# Point mutations in an antibody Fv against a Neorhizobium DUF6894 protein

Target, a DUF6894 domain-containing protein from Neorhizobium (possibly one domain of it): MKFFLHVDEQRGLIHDVEGIDFPSVEKAVLETFFGMRDIAADCLRSGEELTLKAIAIADETGFVFATITSHDVLQGLFPTFS

Starting Fv: VH: EVQLVESGGGLIQPGGSLRLSCVVSGFTVSDHTMSWIRQAPGKGLEWVSVIGTNGSTLYADSVKGRFTISRDSSQNTLYLQMNSLRAEDTAVYYCARDDQLIDAWGQGTLVTVSS VL: DIQMTQSPSPLSASVGDRVTITCQASQDILFFLNWYQQKPGKAPKLLIHDASNLQAGVPSRFSGSGSGTDFTFTISSLQPEDIATYYCQQRLNVPRTFGGGTKVEIK

Computed backbone of the complex, before any changes:
């Protein structure tokens, strides 16, 4: 099944015009989550700012099945400061 | 003119089955994301199921395993197969075009599940 | 699941009054919030998409604002034809979730 991964970052929204095949929504969510985690890990290693805000997983019409945020990816990895 | 017309509702006993139909005109059913949304009498709106243009289907937890969304492009029709019906499934069921926004709704069909 | 909490419900107002309805999401939904109007015995109708954008043909007395978790829907001058129940709805994730509705009545 073809999904479109629209990337929301500091500079704006980057539309996925080609799409990516996954066997299910669940697989698309899982692969996207870990891909974002890898990006965040690379930022930590390099000391570069994480500019990625979210990735929306959509169909061809732009209907969003799920949105994965950088907050979701980092949740529980760091103490919450109150 | 965009039109969505639901049918197949009625009175059924708990454990029974119904199939709802939604005949669409003014667009091709398979070119759009389609949803079923229900409203229990005197209550609010509840999303039930969606079928994406890519064929992905998703369901509310309350109906998962009992309901099946499908479409037939040759008849330009959306379907909802409802099995193992329960009293809490009693509602008006709306067919909706749901590409990013629900910009077209049917008038609904009433399903009553009662002993 | 993203819970949508809508208030007030119900609401009574006079013709010409400014009516304000609020919607709060259980998590950040950015601008992905829609407002629907449902008149008795009718299907819902989309009025406002993505927090603040009016659908074509919707009177300018209707407006929306907000982002994140807190959203506001306003009728600047209530008209008799605005008697309806109003619903917010998030479009960030499946399951799509709606607020509980606000029934607007004329005094």

Binder residues are marked HC (heavy chain) or LC (light chain) and numbered sequentially along each chain, not by an antibody scheme. All structures and binding effects were predicted by computation, and none was measured.

The site centred on a target loop, D59 to V64, and the following strand, which carries F65 and T67. Target M1, K2 and the helical V25 lay alongside. In the starting model, HC T33, V50 and D98 and LC V94 and R96 surrounded target F63. The HC loops made hydrogen bonds to target D59 and T61, while CDR-L3 made others from target V64 to T67. Each round mutated the working design, meaning the best so far, and was compared with it.

Round 1. HC S56D ranked lower than the starting design and was dropped. The CDR-H2 serine had rested against target F65, whereas the aspartate variant could not be placed reliably on the target. A likely reason is that a carboxylate is costly to strip of water beside a nonpolar ring.

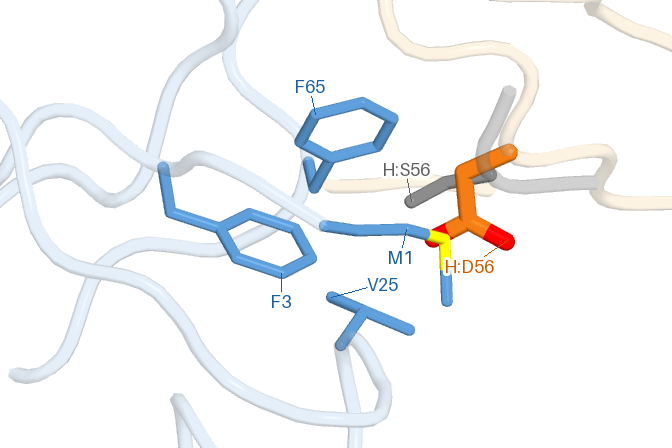
HC S56D with target M1, F3, V25 and F65, showing the old side chain in gray, the new one in orange and target residues in blue. Throughout, dashed lines are the polar contacts of just the one model drawn; the text goes by what most predictions agree on, which may be fewer bonds.

Round 2. HC T33R, in CDR-H1, ranked far lower. Threonine had hydrogen-bonded to target D59 and T61 while touching F63, and with arginine no dependable binding mode emerged. Although arginine could in principle pair with target D59, it was probably too long for the space.

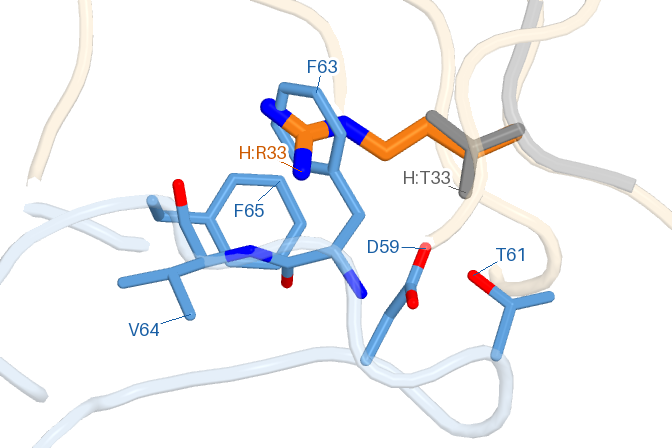
HC T33R, superimposed on the earlier design's pose, with target D59, T61, F63, V64 and F65.

Round 3. Together, HC N54W and HC D99H ranked far lower. HC N54, in CDR-H2, had contacted target M1 and hydrogen-bonded to the backbone of target K2. HC D99, in CDR-H3, had lain against target T61 and bonded through its own backbone to target T61 and F63. The double mutant's position was uncertain. Either new ring may have been hard to accommodate, but their effects could not be separated.

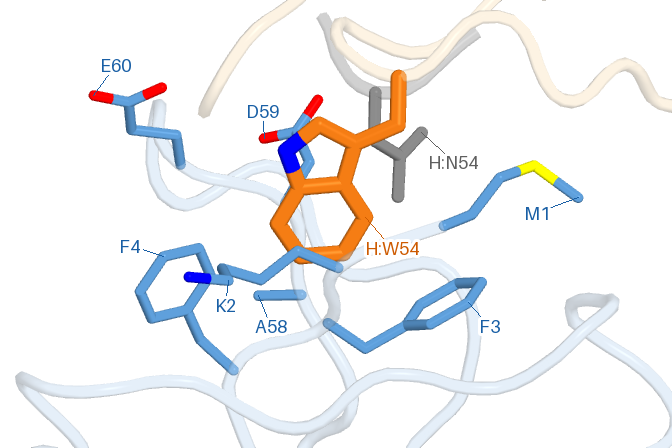
HC N54W, overlaid on the earlier design's pose, with target M1 to F4 and A58 to E60.

Round 4. LC L30H left the ranking essentially unchanged and was not kept. The CDR-L1 leucine had only grazed target D8, and histidine found no consistent partner, as might be expected at the rim of the site. Elsewhere, HC N54 gained contact with target K2, and HC S56 with target F3. HC D99 lost its backbone bond to target F63, and LC L92 its bonding and packing with target T67.

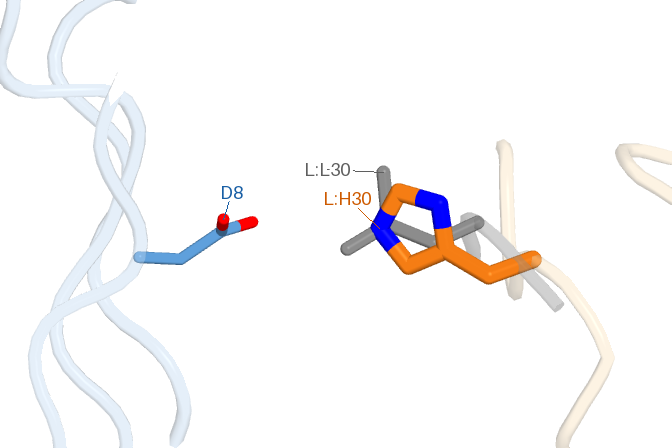
HC and LC close-up at LC L30H, with target D8.

Round 5. The pairing of HC T33H with HC S56T ranked far lower. The original residues had engaged target D59, T61 and F63 (HC T33) and target F65 (HC S56), but the variant gave no trustworthy pose. Histidine was the more drastic change, since serine to threonine adds only a methyl group, though this round alone could not assign the loss.

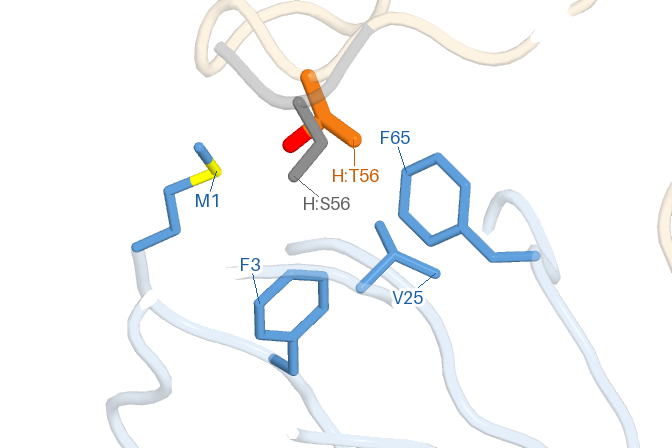
HC S56T with target M1, F3, V25 and F65.

Round 6. With HC D99L, the design ranked far lower. Aspartate had contacted target T61, and the leucine variant had no well-defined placement. The aspartate's hydrogen bonds to the target used backbone atoms, which leucine also has, so the contacts did not readily explain the drop. A short, polar side chain may help CDR-H3 hold its shape.

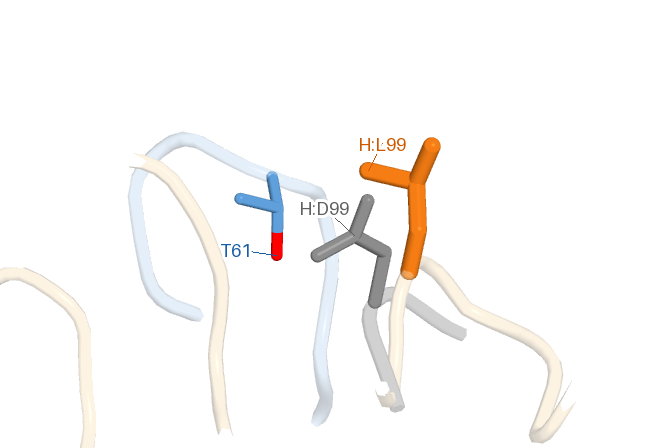
HC D99L, laid over the earlier design's pose, with target T61.

Round 7. HC D99M ranked lower, leaving the starting Fv as the working design. Again the complex was too uncertain to show what replaced the contact with target T61. Flexible, unbranched methionine did less harm than leucine, but both results suggested that a larger nonpolar side chain did not suit this position.

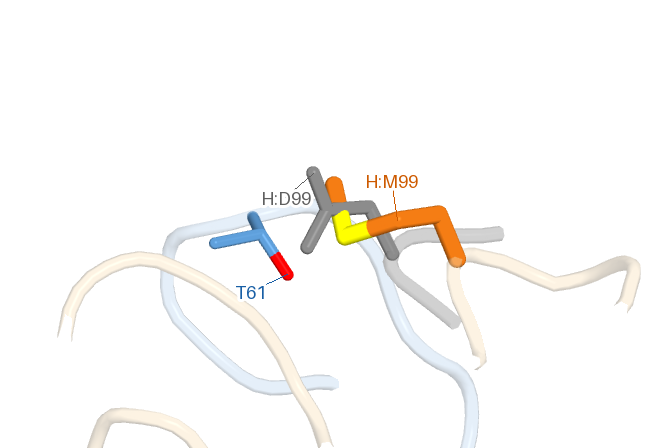
HC D99M with target T61.

Round 8. HC D98Q ranked higher and entered the working design. This CDR-H3 residue lay against target F63 both before and after the mutation. A neutral amide is plausibly easier to bury next to a phenyl ring than a charged carboxylate. The gain came with no new contact, and despite the loss of the backbone bond between HC D99 and target F63.

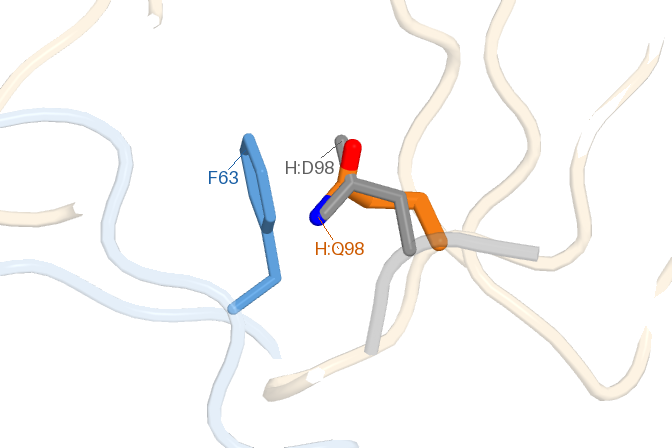
HC D98Q with target F63.

Round 9. HC D31S ranked about level with the working design and was set aside. Aspartate and serine alike only brushed target T61 from this CDR-H1 position. Removing a negative charge apparently mattered little where the side chain hardly met the target.

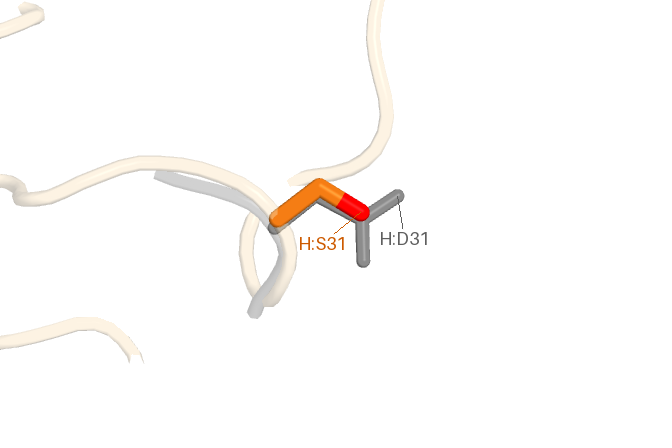
HC D31S, with no target residue near enough to be drawn.

Round 10. LC V94I, in CDR-L3, ranked lower. Like valine, isoleucine packed against target F63 and F65 and formed a backbone-to-backbone hydrogen bond with F65, so the contacts did not account for the result. The extra carbon may have crowded a space that valine already filled.

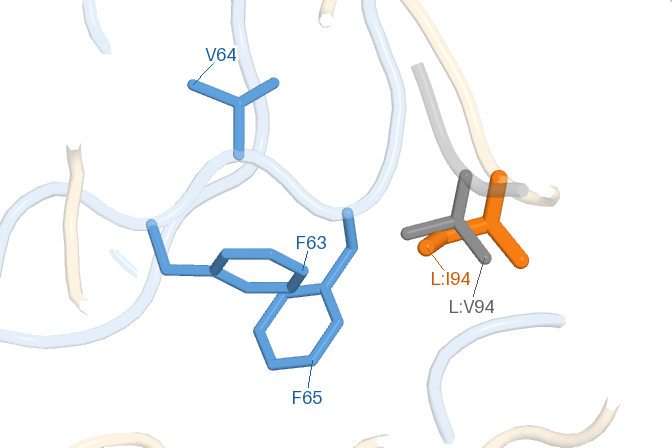
LC V94I with target F63, V64 and F65.

Round 11. The HC T33L variant ranked far lower than the working design. It could not be positioned with confidence, whereas threonine had engaged target D59, T61 and F63. Leucine is bulkier and lacks a hydroxyl, so both crowding and lost hydrogen bonding could have contributed.

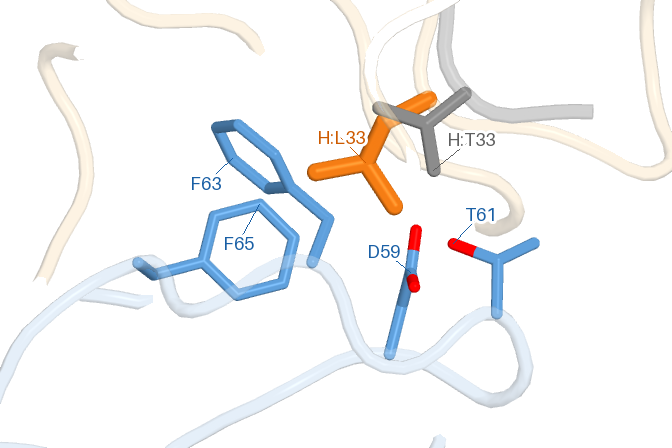
HC T33L, superimposed on the earlier design's pose, with target D59, T61, F63 and F65.

Round 12. HC L58F combined with HC Q100K ranked higher, and both mutations were carried forward. In CDR-H2, phenylalanine kept the leucine's contacts with target V25 and F65. In CDR-H3, lysine lay against target G62 as glutamine had. New contacts appeared between HC K64 and target S82 and between LC L30 and target T69. The aromatic ring may have covered the nonpolar patch more fully, and lysine may have complemented a target loop bearing the acidic D59 and E60. Neither mutation was tested alone, so the credit belonged to the pair.

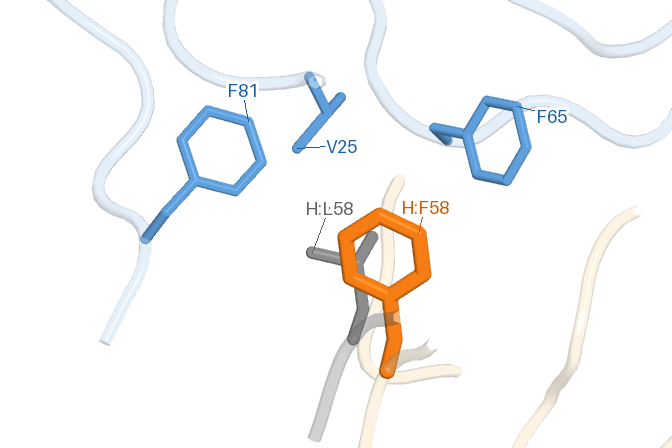
HC L58F with target V25, F65 and F81.

Round 13. HC T33H, this time alone, ranked far lower. Histidine preserved the hydrogen bonds to target D59 and T61 and packed against T61 and F63, while LC F32 gained contact with target A56. CDR-H2, however, lost the hydrogen bonds from HC T53 to target D59 and from HC N54 to target K2, along with the contact between HC S56 and target F65. The larger side chain appeared to satisfy its own partners at the expense of the neighbouring loop. Excess size would also fit the arginine and leucine results.

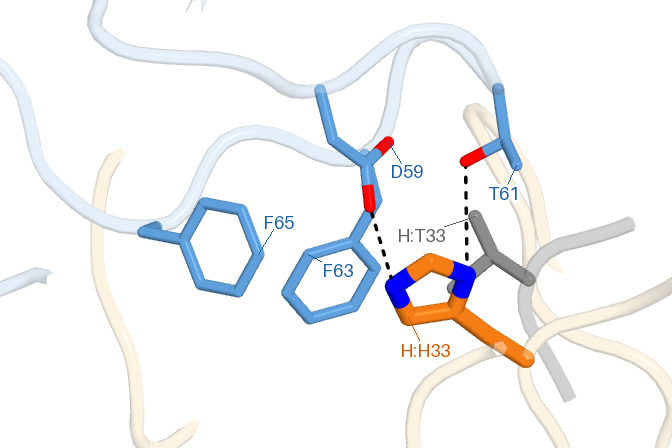
HC T33H with target D59, T61, F63 and F65.

Round 14. HC S56V made no clear difference to the ranking and was not retained. Valine reached target M1 and F3 as well as F65, and HC K100 gained a backbone bond with target T61. Against this, HC N54 lost contact with target M1, and HC D61 and K64 lost hydrogen bonds to target S82. This nonpolar patch seemed to tolerate a small neutral residue better than the aspartate of round 1, without rewarding the added packing.

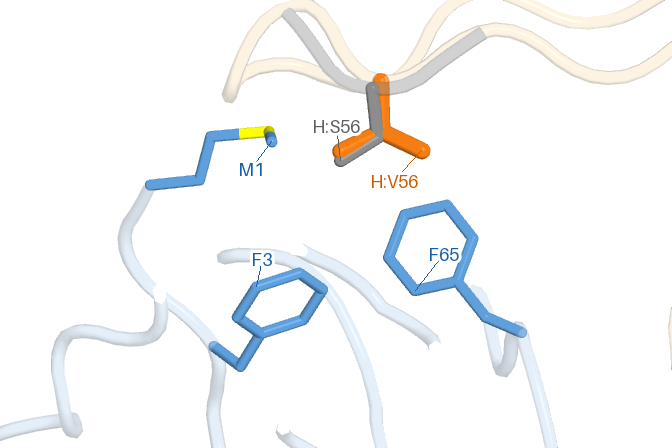
HC S56V with target M1, F3 and F65.

Round 15. LC F32M ranked higher and was adopted. The CDR-L1 phenylalanine had leaned on target T67, whereas methionine contacted target V64. A flexible nonpolar chain against valine may have been a better match than a rigid ring against the more polar threonine. HC D61 and K64 lost their contacts with target S82, which suggested that these were dispensable.

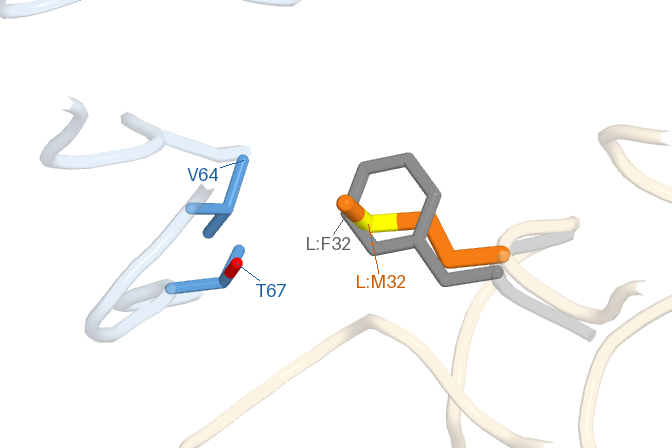
LC F32M with target V64 and T67.

The best design carried HC L58F, HC D98Q, HC Q100K and LC F32M. It ranked far higher than the starting Fv, and its interface was predicted with confidence.

Final Fv: VH: EVQLVESGGGLIQPGGSLRLSCVVSGFTVSDHTMSWIRQAPGKGLEWVSVIGTNGSTFYADSVKGRFTISRDSSQNTLYLQMNSLRAEDTAVYYCARQDKLIDAWGQGTLVTVSS VL: DIQMTQSPSPLSASVGDRVTITCQASQDILFMLNWYQQKPGKAPKLLIHDASNLQAGVPSRFSGSGSGTDFTFTISSLQPEDIATYYCQQRLNVPRTFGGGTKVEIK

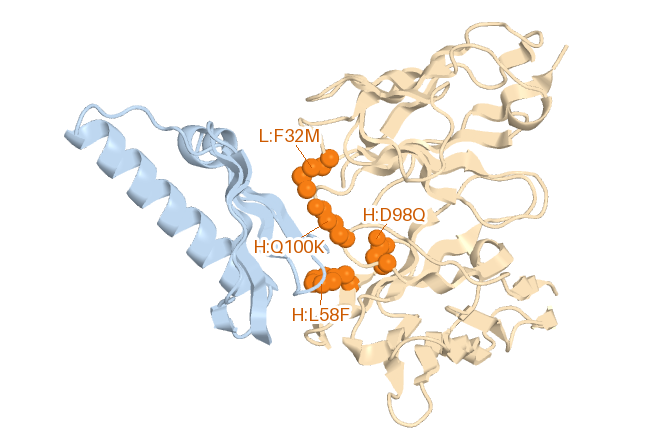
The final complex, with the target in pale blue, the binder in pale orange and side chains that differ from the start as orange spheres.

Overall, the predictions favoured a binder built around target F63 and F65. HC T33, V50 and Q98 and LC V94 and R96 enclosed the first ring, while HC S56, HC F58 and LC V94 covered the second. Hydrogen bonds flanked this core, running from HC T33, T53, N54 and K100 to target D59, T61 and K2, and from CDR-L3 to target V64, F65 and T67.

The preferred side chains were a small, hydroxyl-bearing threonine at HC 33, neutral glutamine at HC 98, aspartate at HC 99, valine at LC 94 and flexible methionine at LC 32. Phenylalanine at HC 58 and lysine at HC 100 were favoured as a pair, and HC 56 accepted either serine or valine. The predictions argued against aspartate beside the target's rings at HC 56 or HC 98, larger nonpolar residues at HC 99, and added bulk at LC 94 or, above all, HC 33. The peripheral mutations at HC 31 and LC 30 offered no clear gain in predicted binding.